Engineer: How can a small helical protein grip a surface where hydrophobic side chains alternate with open loop backbone and charges of both signs? That is the problem posed by this YdhG-like domain-containing protein from the Terrabacteria group.

The target is: MELTGRDVDEFLATLDGPFVDSMRALDAIISEVFAGVTRELWEGVFWGGTEQQIIGYGHTVIARPGKPTVEWFVVGLARQKNHLSVYVNAADENGSLVQQYKGRLGKVKVSSAAITFASIDALELDAFRALLQDAARLTPDAT

The starting 65-residue minibinder is: SDSEFPREIASGLLKLAQGGSNEEVQQFVIVFLIELQRRKDSGSKEVRKVIKALLKLFDKLIDNQ

Structure prediction before any mutation:
Amino acid sequence: MELTGRDVDEFLATLDGPFVDSMRALDAIISEVFAGVTRELWEGVFWGGTEQQIIGYGHTVIARPGKPTVEWFVVGLARQKNHLSVYVNAADENGSLVQQYKGRLGKVKVSSAAITFASIDALELDAFRALLQDAARLTPDAT
Amino acid sequence: SDSEFPREIASGLLKLAQGGSNEEVQQFVIVFLIELQRRKDSGSKEVRKVIKALLKLFDKLIDNQ
């Protein structure tokens, strides 16, 4: 996965097929909560061997002793073949943030750091905003 | 509690290694590397040990991409 320098607004404007309305609406919600941080497109082979296009919100790093640091996102928004994914790379002493919201987010599947769902209509939007606000609070160093 | 959180992460990682998909392992490794490296006790012996274990898997994932 790498940053291509492709404009996110242009990417969203040229999307076609299923999920376009959900992608644009989710981008608006995530951008409102993560206002003022980096918003950029990640493209390439996602971990698992598939080509992905992920909108990343909030720049963060993973330090590796003796190796170059790895840049990553706090929140990621992706369209998959048959569903939507929102990645949330935030946790505290009670575990990953998405796991702490399990059961509150609507018709979603919750994994270690992601939620997956059929459309924005599947989400409990107030809880989703609260999740994003907690993610922003837990990652104050993200740029 | 704070003192048990790194051990809980290590235990969760062992369970994922027994049956988790690459995607599930990737998500686990990334979220907890970011969190553990941000902790004020990130330099402690116990936290460094868990970070080291997560980094070994993270490096394999990057090298296989």
């Amino acid at each position: 996965m790498e940053l291509t320098g492709r404009d996110v607004d242009e990417f969203l404007a040229t999307l076609d097929g299923p999920f376009v309305d959900s992608m644009r609406a989710l981008d608006a919600i995530i951008s409102e909560v993560f206002a003022g941080v980096t918003r950029e497109l990640w493209e390439g082979v996602f971990w698992g061997g598939t080509e992905q296009q992920i909108i990343g919100y909030g720049h963060t790093v993973i330090a590796r002793p003796g190796k170059p640091t790895v840049e990553w996102f706090v929140v990621g928004l992706a369209r998959q073949k048959n569903h939507l994914s929102v990645y949330v790379n935030a946790a505290d002493e009670n575990g990953s943030l998405v796991q702490q919201y399990k059961g509150r987010l609507g018709k979603v599947k919750v994994s270690s750091a992601a939620i997956t769902f059929a459309s924005i209509d599947a989400l409990e939007l107030d809880a989703f905003r609260a999740l994003l606000q907690d993610a922003a609070r837990l990652t104050p160093d993200a740029t | 509690s704070d003192s048990e959180f790194p051990r809980e992460i290590a235990s969760g990682l062992l369970k994922l290694a027994q049956g988790g998909s690459n995607e599930e392992v990737q998500q686990f490794v990334i979220v907890f590397l970011i969190e553990l490296q941000r902790r004020k006790d990130s330099g402690s012996k116990e936290v460094r040990k868990v970070i080291k274990a997560l980094l070994k898997l993270f490096d394999k994932l990057i090298d296989n991409q």

Analyst: Every structure and outcome here is a model's prediction, plausible but unverified by measurement. The binder's second helix lies across target Trp47, Ile62, Asn89 and Ala91. Its first helix reaches target Asp92 and Glu93, and its third meets target Arg64 and Lys67.

Engineer: Take that binder as the working design. Is the F58Y, Q65K mutant worse at binding the target?

Analyst: Yes, it is predicted to be far worse. In helix 3, binder Tyr58 keeps the phenylalanine's contacts with target Ile62, Arg64 and Val70, but not Trp47. At the binder's tail, Lys65 also leaves that tryptophan. A hydroxyl may be costly in this largely nonpolar spot, though either mutation could be responsible.

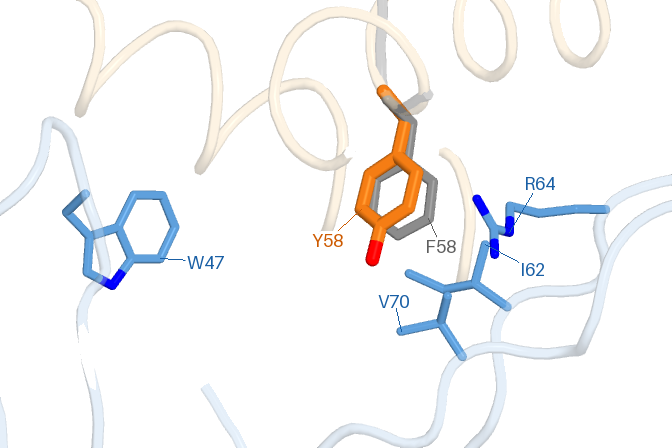
F58Y beside target Trp47, Ile62, Arg64 and Val70, with the old side chain gray, the new one orange and target residues blue. In every panel, a dashed line is a polar contact in that particular model; the discussion ignores those that don't recur across predictions.

Engineer: Is the L55Q, D59K mutant a stronger binder?

Analyst: No, it is predicted to be much weaker. Binder Leu55 rests against target Arg64, and binder Asp59 forms salt bridges with target Arg64 and Lys67. The mutant has no reliable placement, so repulsion of the new lysine is only an inference.

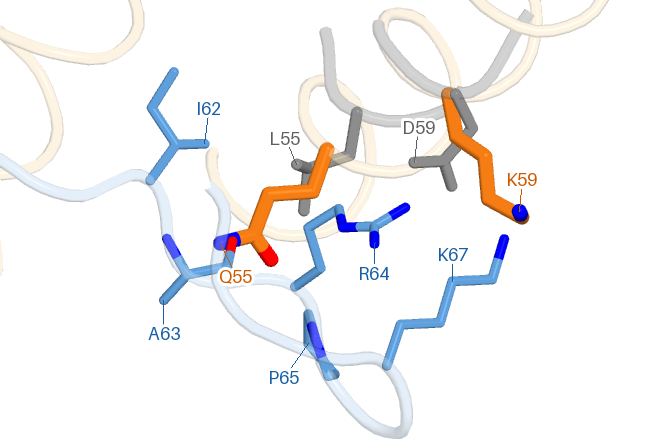
L55Q and D59K laid onto the earlier design's pose, near target Arg64 and Lys67.

Engineer: Does E23P with D59L weaken or strengthen binding?

Analyst: It greatly weakens predicted binding, and the binder's position is again uncertain. Binder Glu23 only grazes target Trp47 and Tyr87, but proline might disturb the start of helix 2. Leucine at 59 can offer the target's basic side chains neither charge nor hydrogen bonds.

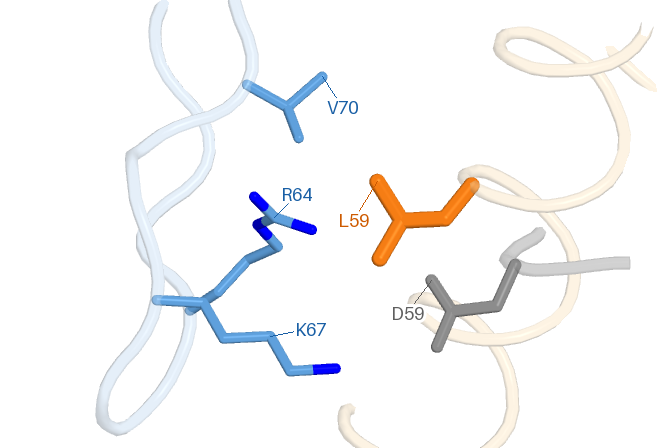
D59L beside target Arg64, Lys67 and Val70.

Engineer: Is E23D with I30S a gain or a loss, in your view?

Analyst: Seemingly a large loss, as modelled. Binder Asp23 gains hydrogen bonds to target His83, Ser85 and Tyr87, while Ser30 trades the isoleucine's packing on target Trp47 for a hydrogen bond to Asn89. The binder shifts, and its Phe5 leaves target Asp92 and Glu93. The polar contacts apparently cannot repay the lost packing.

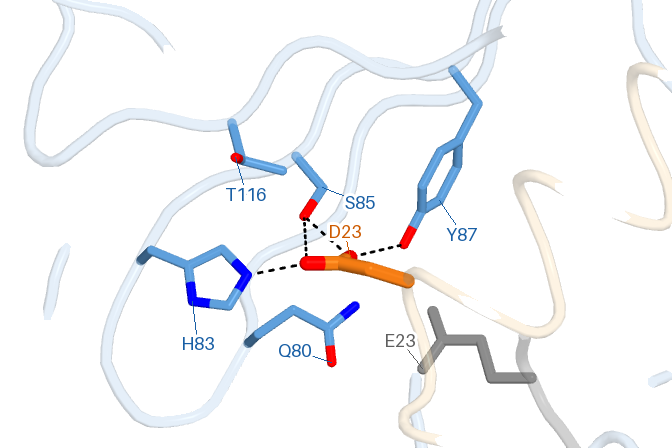
E23D near target His83, Ser85 and Tyr87, with the old binder laid onto the new pose.

Engineer: Is the F32M, I34V mutant worse than the working design?

Analyst: Yes, its computed binding is far worse. Binder Phe32 covers target Ala91, Gly95 and Ser96, whereas methionine just brushes Ser96. Binder Ile34 fits against target Thr60, Ile62 and Asn89, which the shorter valine scarcely reaches. Both mutations probably loosen helix 2's fit.

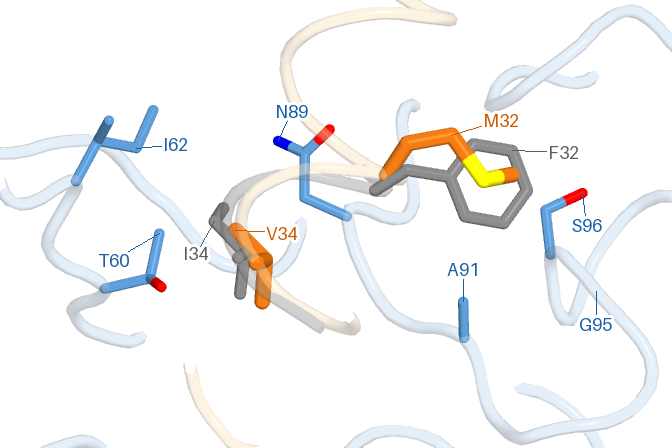
I34V and F32M near target Thr60, Ile62, Asn89, Ala91 and Ser96.

Engineer: Does I30V with E35R make a stronger binder?

Analyst: No, a weaker one is predicted. Binder Val30 keeps target Trp47 and adds Ile62. Binder Arg35 keeps target Ala91, adds Gly95 and hydrogen-bonds to the Glu93 backbone. These contacts do not explain the decline.

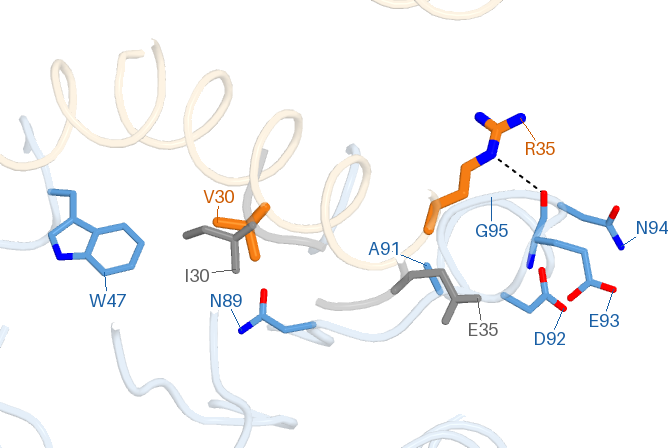
I30V and E35R near target Trp47, Ala91, Glu93 and Gly95.

Engineer: Do F32L and Q65N weaken or strengthen binding?

Analyst: They weaken it sharply in the prediction, leaving no trustworthy arrangement to inspect. Leucine lacks the flat ring that lies on the target loop around Gly95, and the shorter asparagine may not reach target Trp47.

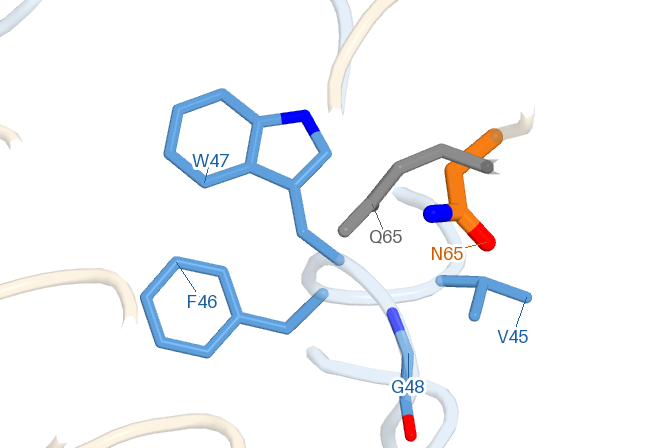
Q65N beside target Val45, Phe46, Trp47 and Gly48.

Engineer: Would you call F32D with Q37E a gain or a loss?

Analyst: A large predicted loss. Binder Gln37 packs against target Ala63 and hydrogen-bonds to its backbone, but neither Glu37 nor Asp32 holds a lasting contact. The binder moves, its Asn22 meeting target Phe46 and Trp47 as its Phe5 comes away. The new carboxylates may prefer water to these uncharged patches.

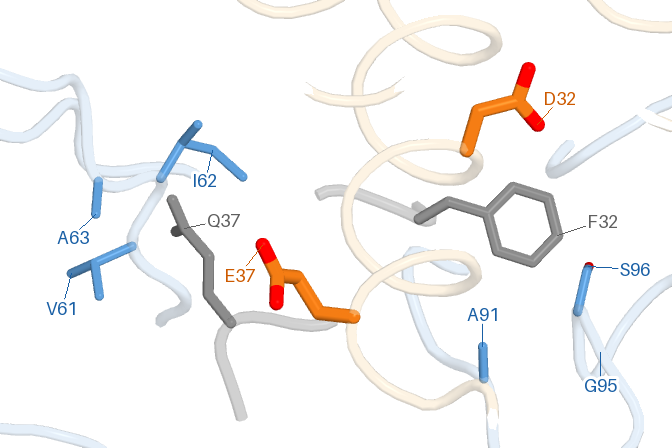
F32D and Q37E near target Ala63, Ala91, Gly95 and Ser96.

Engineer: Is the F5Q, E35Y mutant worse at binding?

Analyst: No, it is predicted to be better, and it becomes the working design. Binder Gln5 stays against target Glu93 and replaces ring packing on Asp92 with a hydrogen bond to its backbone. Binder Tyr35 extends from target Ala91 to Asp92, and binder Arg38 gains a hydrogen bond to target Thr60. Removing a negative charge beside this acidic loop plausibly helps, but neither mutation can take sole credit.

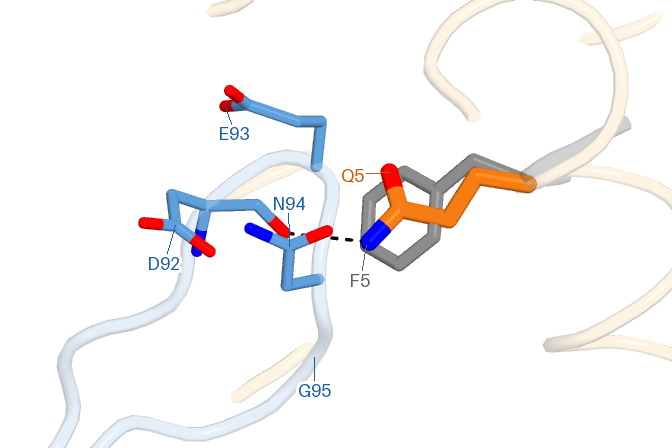
F5Q beside target Asp92, Glu93, Asn94 and Gly95.

Engineer: On that background, is the V31Q, L33V mutant stronger?

Analyst: No, it is expected to bind far more weakly. Binder Gln31 keeps target Asn89 and Ala90 but swaps packing on Ala113 for hydrogen bonds to Ser96 and Ser112. Binder Val33 still touches target Ile62, yet binder Ile34 and Gln37 lose some packing. Perhaps the longer glutamine keeps the helix from seating closely.

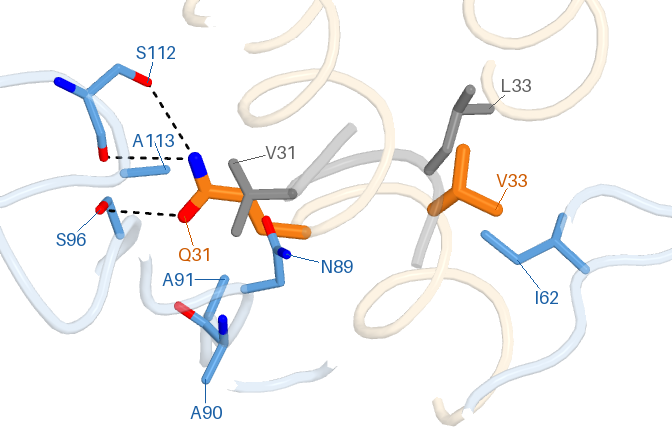
V31Q and L33V near target Ile62, Asn89, Ser96, Ser112 and Ala113.

Engineer: Does F32Y with D59H weaken or strengthen binding?

Analyst: Neither; predicted binding is about steady, so the working design stays. Binder Tyr32 lies on target Ser96 instead of Ala91 and Gly95. Binder His59 rests against target Arg64 and Lys67 without salt bridges, while binder Ser3 and Glu4 gain loop contacts as Gln5 loses its hold. Those bridges therefore seem replaceable, at least in this combination.

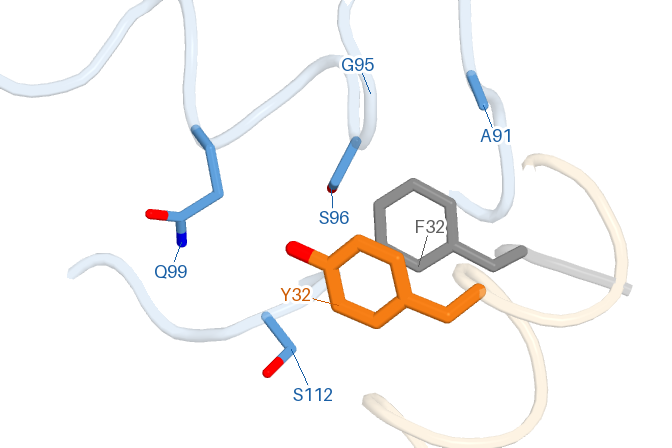
F32Y beside target Ala91, Gly95 and Ser96.

Engineer: Is Q26M with Q27E a gain or a loss?

Analyst: Seemingly a gain in computed binding, and both mutations join the working design. Binder Met26 spans target Phe46 and Trp47, where glutamine touches only Trp47. Flexible, nonpolar methionine plausibly suits that aromatic pair. Binder Glu27 keeps hydrogen bonds to target Ser111 and the backbone of Ala113 and Ala114, whose amide groups could suit a carboxylate. The two contributions cannot be separated.

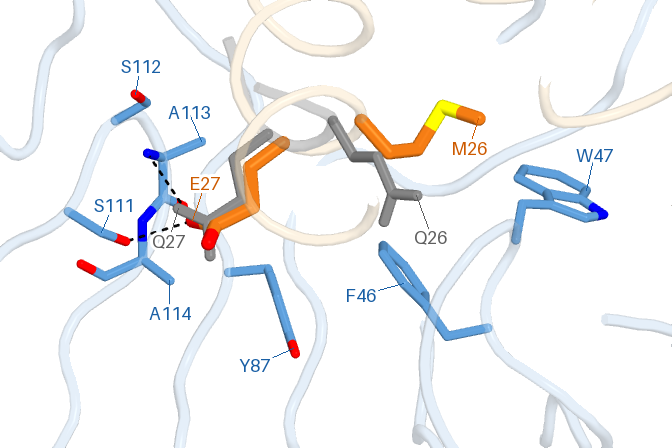
Q27E and Q26M near target Phe46, Trp47, Ser111, Ala113 and Ala114.

Engineer: Is the F32Q, F58L mutant worse than this working design?

Analyst: Yes, far worse by prediction. Binder Gln32 gives up the ring's contacts with target Ala91, Gly95 and Ser96. Binder Leu58 retains target Ile62 and Arg64 but loses Val70. Removing both rings probably leaves these patches poorly covered.

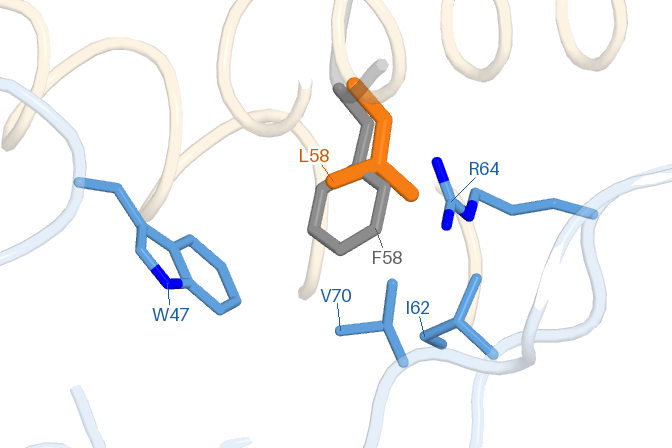
F58L beside target Trp47, Ile62, Arg64 and Val70.

Engineer: Is the E27L, F32Y mutant a stronger binder?

Analyst: No, it is modelled to bind about as well and is not carried forward. Binder Leu27 exchanges the glutamate's hydrogen bonds for packing against target Trp47, Tyr87 and Ala114. Binder Tyr32 trades loop packing for a hydrogen bond to the target's Ser96 backbone. The gains and losses may roughly cancel.

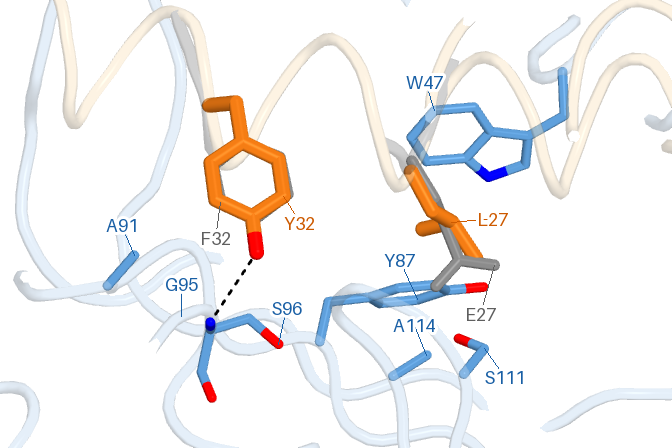
E27L and F32Y near target Trp47, Tyr87, Ser96 and Ala114.

Engineer: Do Y35V and Q65L weaken or strengthen binding?

Analyst: They weaken predicted binding greatly. Binder Leu65 still meets target Trp47, but Val35 keeps only target Ala91, losing Asp92. Nearby, binder Phe32 and Ile34 shed contacts too. Valine is small and a poor helix former, which could explain this, although the tail mutation may contribute.

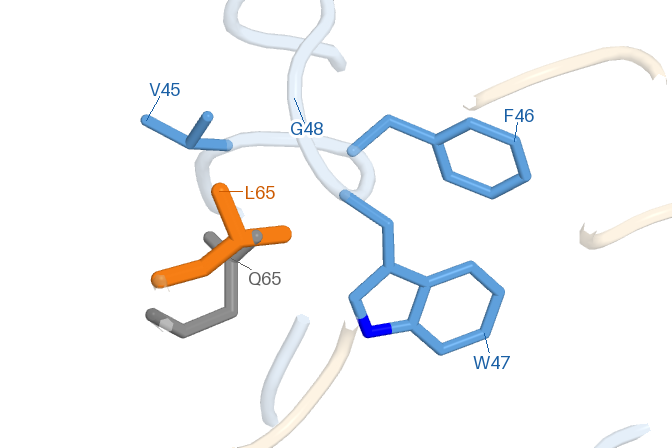
Q65L beside target Val45, Phe46, Trp47 and Gly48.

Engineer: Do you read Q5M with Y35E as a gain or a loss?

Analyst: A loss, according to the prediction. Binder Met5 lies along target Asp92, Glu93 and Gly95, with a backbone hydrogen bond to Glu93 but without glutamine's bond to Asp92. Binder Glu35 loses target Asp92, and binder Arg38 loses hydrogen bonds to target Thr60 and Val61. Returning an acid to this acidic neighborhood is a plausible cause.

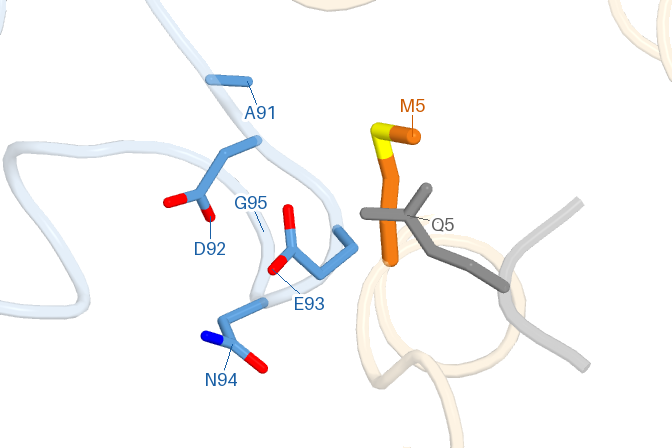
Q5M beside target Asp92, Glu93 and Gly95.

Engineer: Which design comes out best overall?

Analyst: The one carrying F5Q, Q26M, Q27E and E35Y, which has a confidently modelled interface and is predicted to bind better than the start.

Its sequence is: SDSEQPREIASGLLKLAQGGSNEEVMEFVIVFLIYLQRRKDSGSKEVRKVIKALLKLFDKLIDNQ

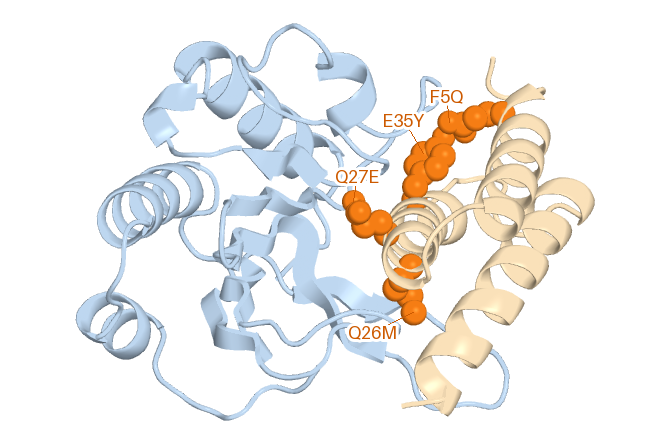
The whole final complex, with the target pale blue, the binder pale orange and side chains that differ from the start as orange spheres.

Engineer: What does this target want from a binder?

Analyst: Because the mutations come in pairs, each preference is an inference. The predictions favor a close-fitting nonpolar face on helix 2, with binder Ile30, Val31, Leu33 and Ile34 covering target Trp47, Ile62 and the region around Asn89. They favor aromatic rings beside it: phenylalanine or tyrosine at binder position 32, tyrosine at 35 against target Ala91 and Asp92, and phenylalanine at 58 against target Ile62 and Val70.

At the edges, they favor binder Met26 on the target's aromatic pair and binder Gln5 on its acidic loop's backbone. Binder position 27 appears to accept glutamate or leucine, and 59 aspartate or histidine. Binder Gln65 is best left alone, since every mutant changing it fares poorly. The predictions argue against lysine or leucine at 59, a charged or small residue at 35, removing the ring at 32, and shrinking the central nonpolar side chains or making them polar, even when new hydrogen bonds appear.